# Reviewing nanobody mutations against RsfS

The starting design is a 126-residue nanobody (VHH) directed at the bacterial ribosomal silencing factor RsfS. The model cannot place it on the target with confidence, so it begins without a defined interface. All structures here are computed, and changes in binding reflect how a structure prediction model rates each variant's interface, not a measurement.

Target sequence: MYVIMTSRTLARKLAKVIVDHKGQDIVVLDFRKHSGFTDFFVICSGTSDRHVKAITDALDEELIKLKEKPIGREGYSLGHWSVLDYGNVVVHIFHALERKYYRLDQLWYDIPRISFKDITV

Starting nanobody sequence: QVQLQESGGGLVMTGGSLRLSCAVSGRTFSIKTVAWFRQAPGKEREFVSGMILMLGLRYSADSVKDRFTISRDKTKNTVYLQMNSLKPEDTAVYYCAAAPGFLVDSVYDESKYDYWGQGTQVTVSS

Folding the sequences together gives this model.
């Protein structure tokens, strides 16, 4: 039996993968006091549809190594907005232009961010 | 597991308004997307409006986007469809549907929805 990592630890590990793959505008949102649906969003941007797909592929590989089973995936083929839903952590990988178009940063403006600066070492 | 119950349908005059409700019960924590579909007599069922609940992101068919607004009440696990400026062409049975996924690209696709209500009739008279 493996010890299951916390949702916070998972979110931070996935942020590390995004950093390593040159994802931009990385934000980790802490929903633990604001939602019963999930604990964390991990959000980033890619510079092209291929970059969005590459980040998604890297995250998928890491999640397989961690033995995390997805609840759902959406949006991969177009590379505009890729979603990896792992229940207590949800990853959103946006093409940078689509991110501005949806104005989702305004929606999450009051949700606490968590630090991952130590991951970028 | 998840049950959906629509209410709020009825008869209304052209130009009137109705608000449909979709009460979501059961294992509601698993539901990420809720949408309204409608089916007029002799026609295929069509997407009306949908919402990705946590994101608050709303989608509407072009034919209704200026008249219908989807919303939710987090405390009651209820999703609403506010229908304004109703036209006879809006006459249909309206269905609430729910999915466990974030349907960011496929909100309009009825095949992606696992749970469906029984429907509520809306009739718009001249």

Residues are numbered sequentially along each chain, not by an antibody scheme. Every mutation is in the nanobody, and each mutant is compared with the baseline, the best design up to that point.

## L57Y

L57Y, in CDR2, ranks higher than the starting design and becomes the baseline. The nanobody now has a defined pose, with the tyrosine resting against target W81 and Y102. A ring plausibly suits these aromatic neighbors, but with no earlier pose to compare, the reason for the gain is uncertain.

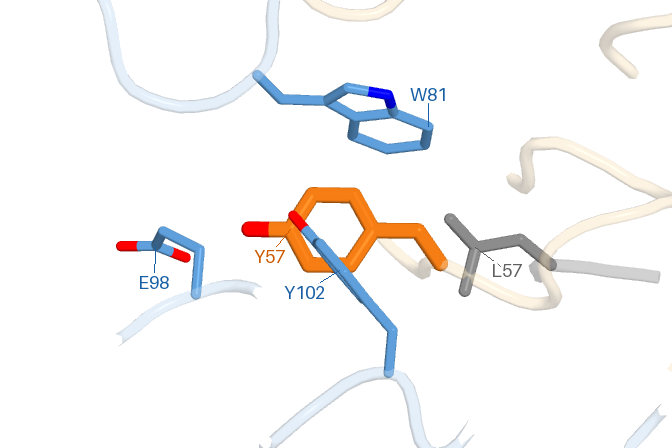
L57Y beside target W81, E98 and Y102, with the old side chain in gray, the new one in orange and target residues in blue. These views use one predicted model apiece and draw its polar contacts as dashes; a bond that most other predictions lack is treated as absent in the text.

## V104H

V104H, in CDR3, is predicted to strengthen binding and is carried forward. Like valine, histidine lies against target E74, W81 and V83 and makes a backbone hydrogen bond to E74. Its polar ring also hydrogen bonds to the backbone of target W81, which may help fix the loop against the target's strands. In CDR2, Y57 gains a hydrogen bond to the backbone of target Y102 and a contact with target L104, while I52 leaves W81.

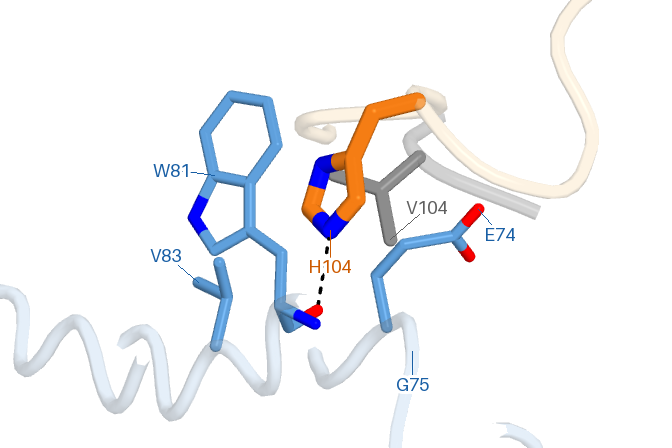
V104H with target E74, G75, W81 and V83.

## L55D, P100R and S106G

Together, L55D in CDR2 and P100R and S106G in CDR3 score far below the baseline, and the pose becomes uncertain. L55 had packed against target W81, L107 and W108, a hydrophobic patch poorly suited to aspartate's charge. Glycine removes the S106 hydroxyl that bonded to target E74, while P100 had only grazed target D85. Any of the three could contribute.

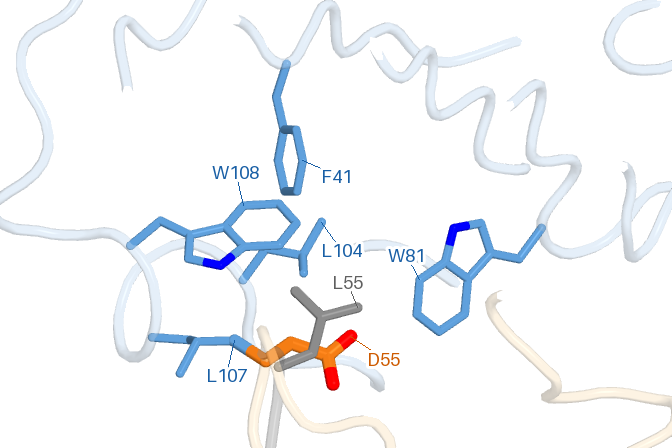
L55D with target F41, W81, L104, L107 and W108.

## H104Y

H104Y ranks far lower, and the model can no longer place the nanobody reliably. Tyrosine is longer than histidine and lacks its ring nitrogens, so it probably cannot both fit against target E74, W81 and V83 and bond to the W81 backbone.

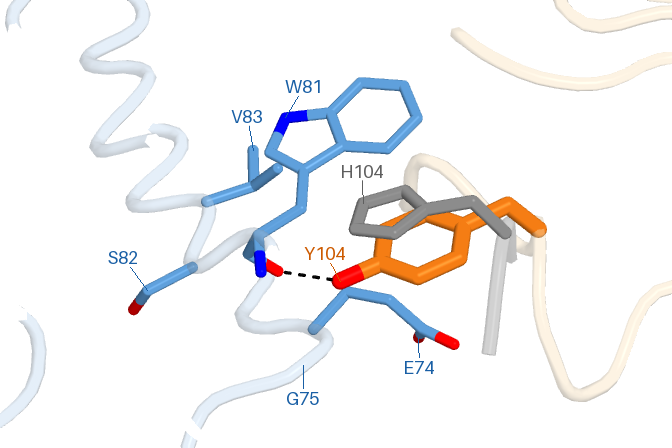
H104Y with target E74, G75, W81, S82 and V83.

## L103F

L103F, in CDR3, is predicted to weaken binding. Leucine and phenylalanine each only brush target E74, so the larger ring gains nothing, but the contacts do not explain the decline.

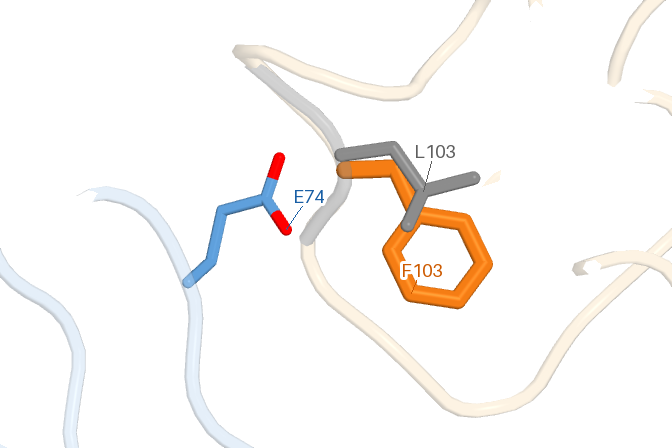
L103F next to target E74.

## H104I

H104I is predicted to destabilize the complex substantially. Isoleucine keeps histidine's packing and the backbone bond to target E74, and also touches target G75, but it cannot hydrogen bond to the W81 backbone. CDR2 loosens too: L55 leaves target W108, and Y57 loses its bond to target Y102 and its contact with target L104. Hydrophobic packing at nanobody position 104 seems a poor substitute for the polar link.

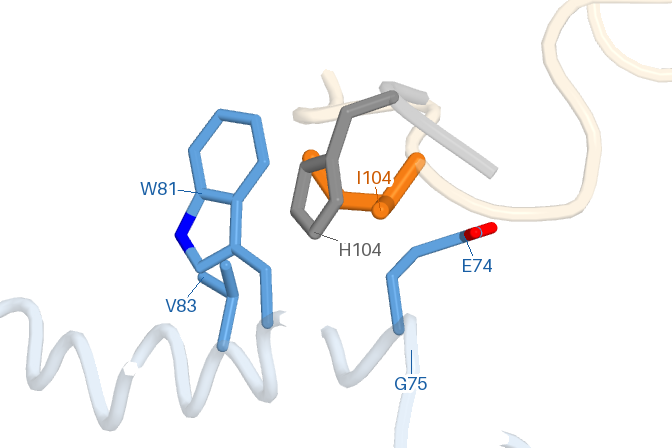
H104I with target E74, G75, W81 and V83.

## Y57I

Y57I scores about level with the baseline, so tyrosine stays. Isoleucine still packs against target W81 and Y102, but gives up the contact with target L104 and the hydrogen bond to the target Y102 backbone. In this background, neither those interactions nor the aromatic ring appears to matter much.

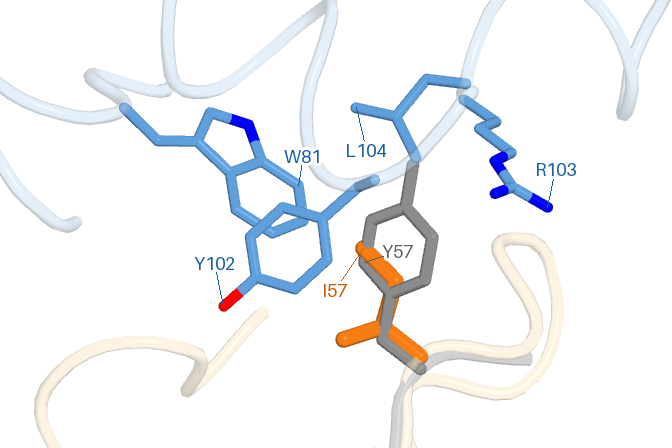
Y57I with target W81, Y102, R103 and L104.

## L55F

The L55F mutant is predicted to bind more tightly and becomes the baseline. Phenylalanine keeps leucine's contacts with target W81, L107 and W108 and extends to target F41, H92 and L104, while nanobody Y57 loses touch with that L104. The larger ring probably fills more of this mostly hydrophobic pocket between the target's strands and helical residues.

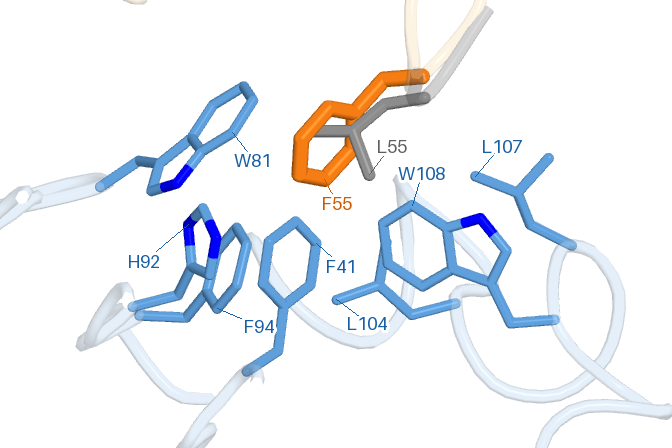
L55F among target F41, W81, H92, F94, L104, L107 and W108.

## L103Q, H104K and D105I

The CDR3 combination of L103Q, H104K and D105I ranks far lower, with no dependable pose. L103 had little contact, but H104 and D105 both made backbone bonds to target E74, and D105 lay against target L78. Replacing histidine's compact ring and the neighboring negative charge may unsettle this stretch, though the individual effects cannot be separated.

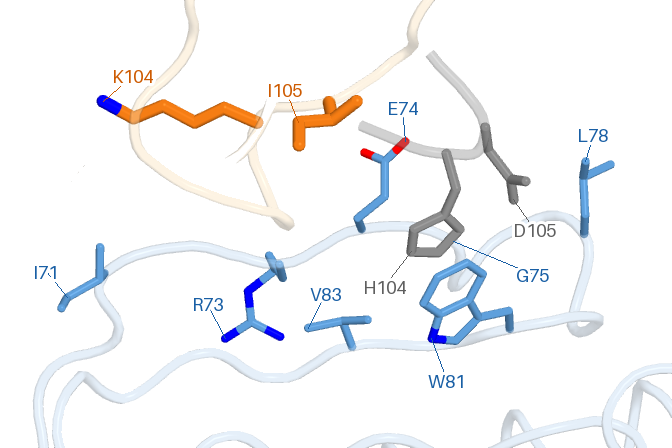
H104K and D105I laid onto the earlier design's pose, near target R73, E74, G75, L78, W81 and V83.

## F102L

F102L, in CDR3, scores far below the baseline. Phenylalanine covers target V83, V90 and H92 on the face of the strands, whereas leucine reaches only V83. A broad, flat ring seems necessary to span this surface.

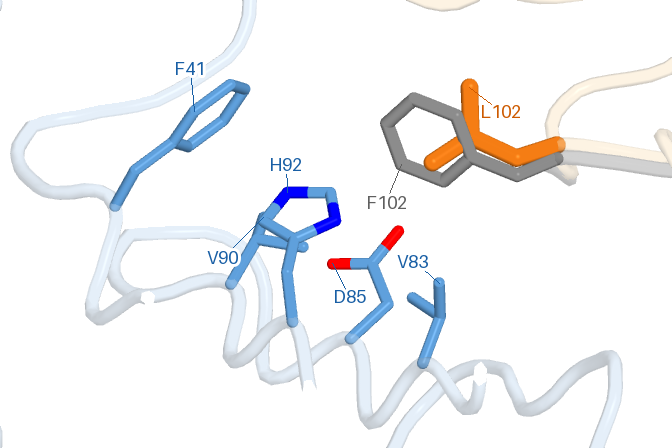
F102L with target F41, V83, D85, V90 and H92.

## G56N, Y57A and F102Y

Combined, G56N, Y57A and F102Y are predicted to stabilize the complex, and all three enter the baseline. Nanobody Y102 covers target V83, V90 and H92 just as phenylalanine did. In CDR2, N56 grazes target L107 where glycine had no steady contact, and A57 still touches target Y102 despite its small size. Nanobody Y59 gains a hydrogen bond to target Y102, perhaps because the smaller residue at 57 leaves room. No single mutation can be credited.

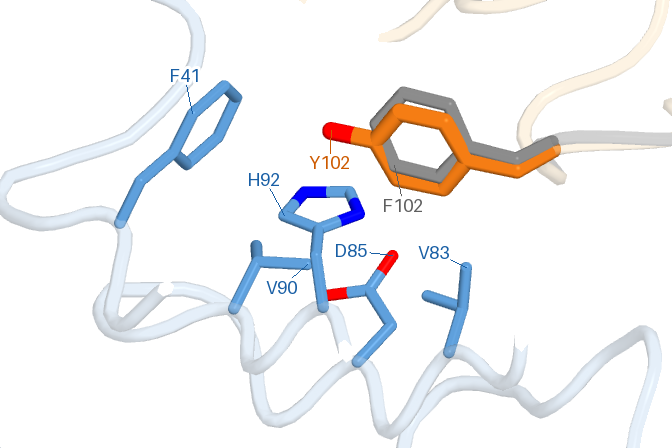
F102Y with target F41, V83, D85, V90 and H92.

## D105L

D105L is predicted to weaken binding sharply. Leucine keeps aspartate's backbone bond to target E74 and its packing against target G75 and L78, so the local contacts do not explain the drop. Elsewhere, nanobody Y59 loses its bond to target Y102 and H104 leaves target V83, although M54 gains a backbone bond to target W108. Aspartate may help maintain the loop's shape or suit a partly exposed position.

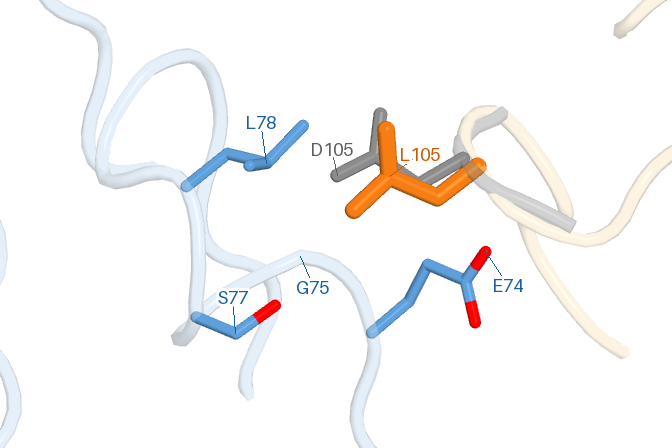
D105L with target E74, G75, S77 and L78.

## I31K, P100G and H104R

The mutant carrying I31K in CDR1 with P100G and H104R in CDR3 ranks far lower. Positions 31 and 100 have no steady target contact before or after. Arginine retains histidine's interactions, including the bond to the target W81 backbone, and adds target G75, so that bond alone does not ensure a good rank.

Nanobody Y102 shifts from target H92 to F41 and D85, and A57 picks up target W81. Meanwhile D105 leaves target L78, and Y59 loses its bond to target Y102. Arginine's length or a more flexible loop without proline could be responsible.

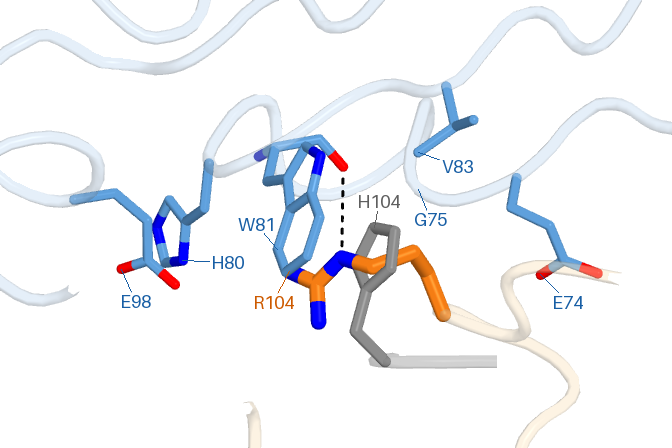
H104R with target E74, G75, H80, W81, V83 and E98.

## F29L, I31M and Y102K

With F29L and I31M in CDR1 and Y102K in CDR3, the design scores far below the baseline and has no reliable placement. F29 had packed against target F37, while I31 had no steady contact. Lysine replaces the ring over target V83, V90 and H92 with a flexible, charged chain. That fits the result for F102L, but the CDR1 mutations may share the cost.

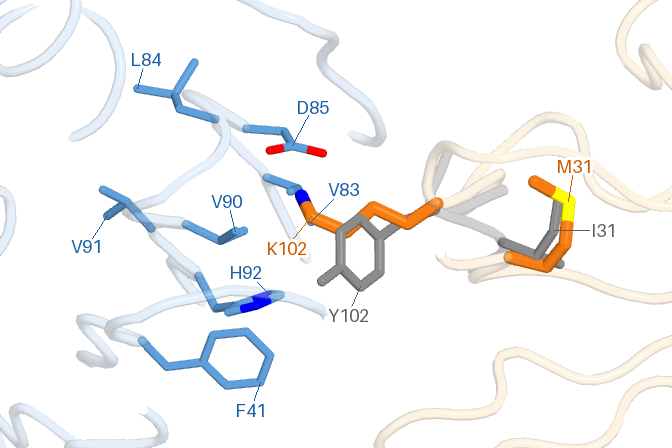
Y102K and I31M laid onto the earlier design's pose, with target F41, V83, D85, V90 and H92.

## H104I with the updated baseline

In this background, H104I is predicted to bind more weakly, though the drop is smaller than before, and histidine stays. Isoleucine again adds target G75 but forfeits the bond to the W81 backbone. Nanobody A57 gains contact with target W81, and Y59 loses its bond to target Y102. The preference for histidine thus holds in both backgrounds.

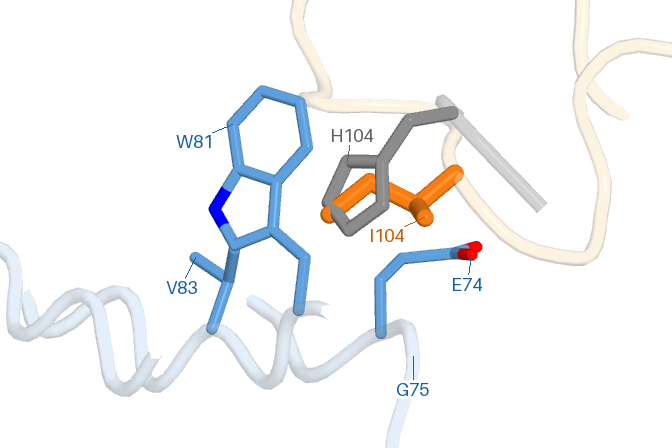
H104I in the updated baseline, with target E74, G75, W81 and V83.

## The resulting design

The best design overall carries L55F, G56N, L57A, F102Y and V104H. It ranks far higher than the start and has a confidently predicted interface.

Final nanobody sequence: QVQLQESGGGLVMTGGSLRLSCAVSGRTFSIKTVAWFRQAPGKEREFVSGMILMFNARYSADSVKDRFTISRDKTKNTVYLQMNSLKPEDTAVYYCAAAPGYLHDSVYDESKYDYWGQGTQVTVSS

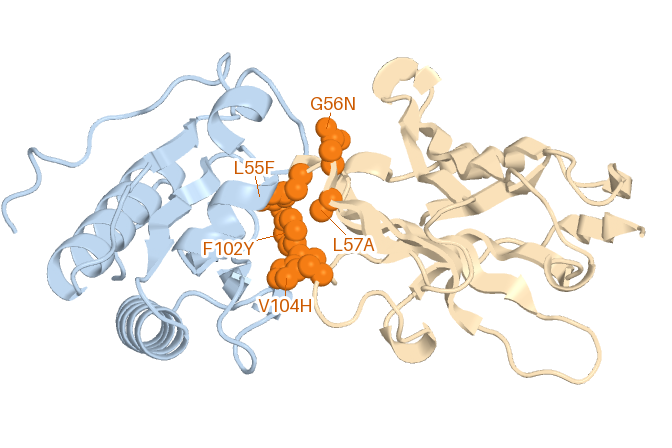
The final complex, with the target in pale blue, the nanobody in pale orange and side chains that differ from the start as orange spheres.

## What RsfS wants from a binder

The predictions favor an interface carried by CDR2 and CDR3. In CDR2, they prefer phenylalanine to leucine at 55, where the ring ends up among target F41, W81, H92, F94, L104 and W108. Beside it, nanobody M54 covers target F31, F37, F41 and W108, and F29 from CDR1 also meets F37, though neither is tested alone. Position 57 appears tolerant, while nanobody Y59 hydrogen bonds to target Y102.

In CDR3, the predictions favor phenylalanine or tyrosine at 102, over target V83, V90 and H92. They prefer histidine at 104, which combines compact packing with a bond to the target W81 backbone, and aspartate over leucine at 105. Nanobody residues 104 to 106 hold target E74 through backbone hydrogen bonds, reinforced by the S106 hydroxyl.

The model disfavors losing the ring at 102, placing tyrosine or isoleucine at 104, and enlarging L103 to phenylalanine. New charges at 55, 102 or 104 also look risky, although they appear only alongside other mutations. Added hydrophobic bulk is favored in the pocket around position 55, but not in the stretch that runs along target E74.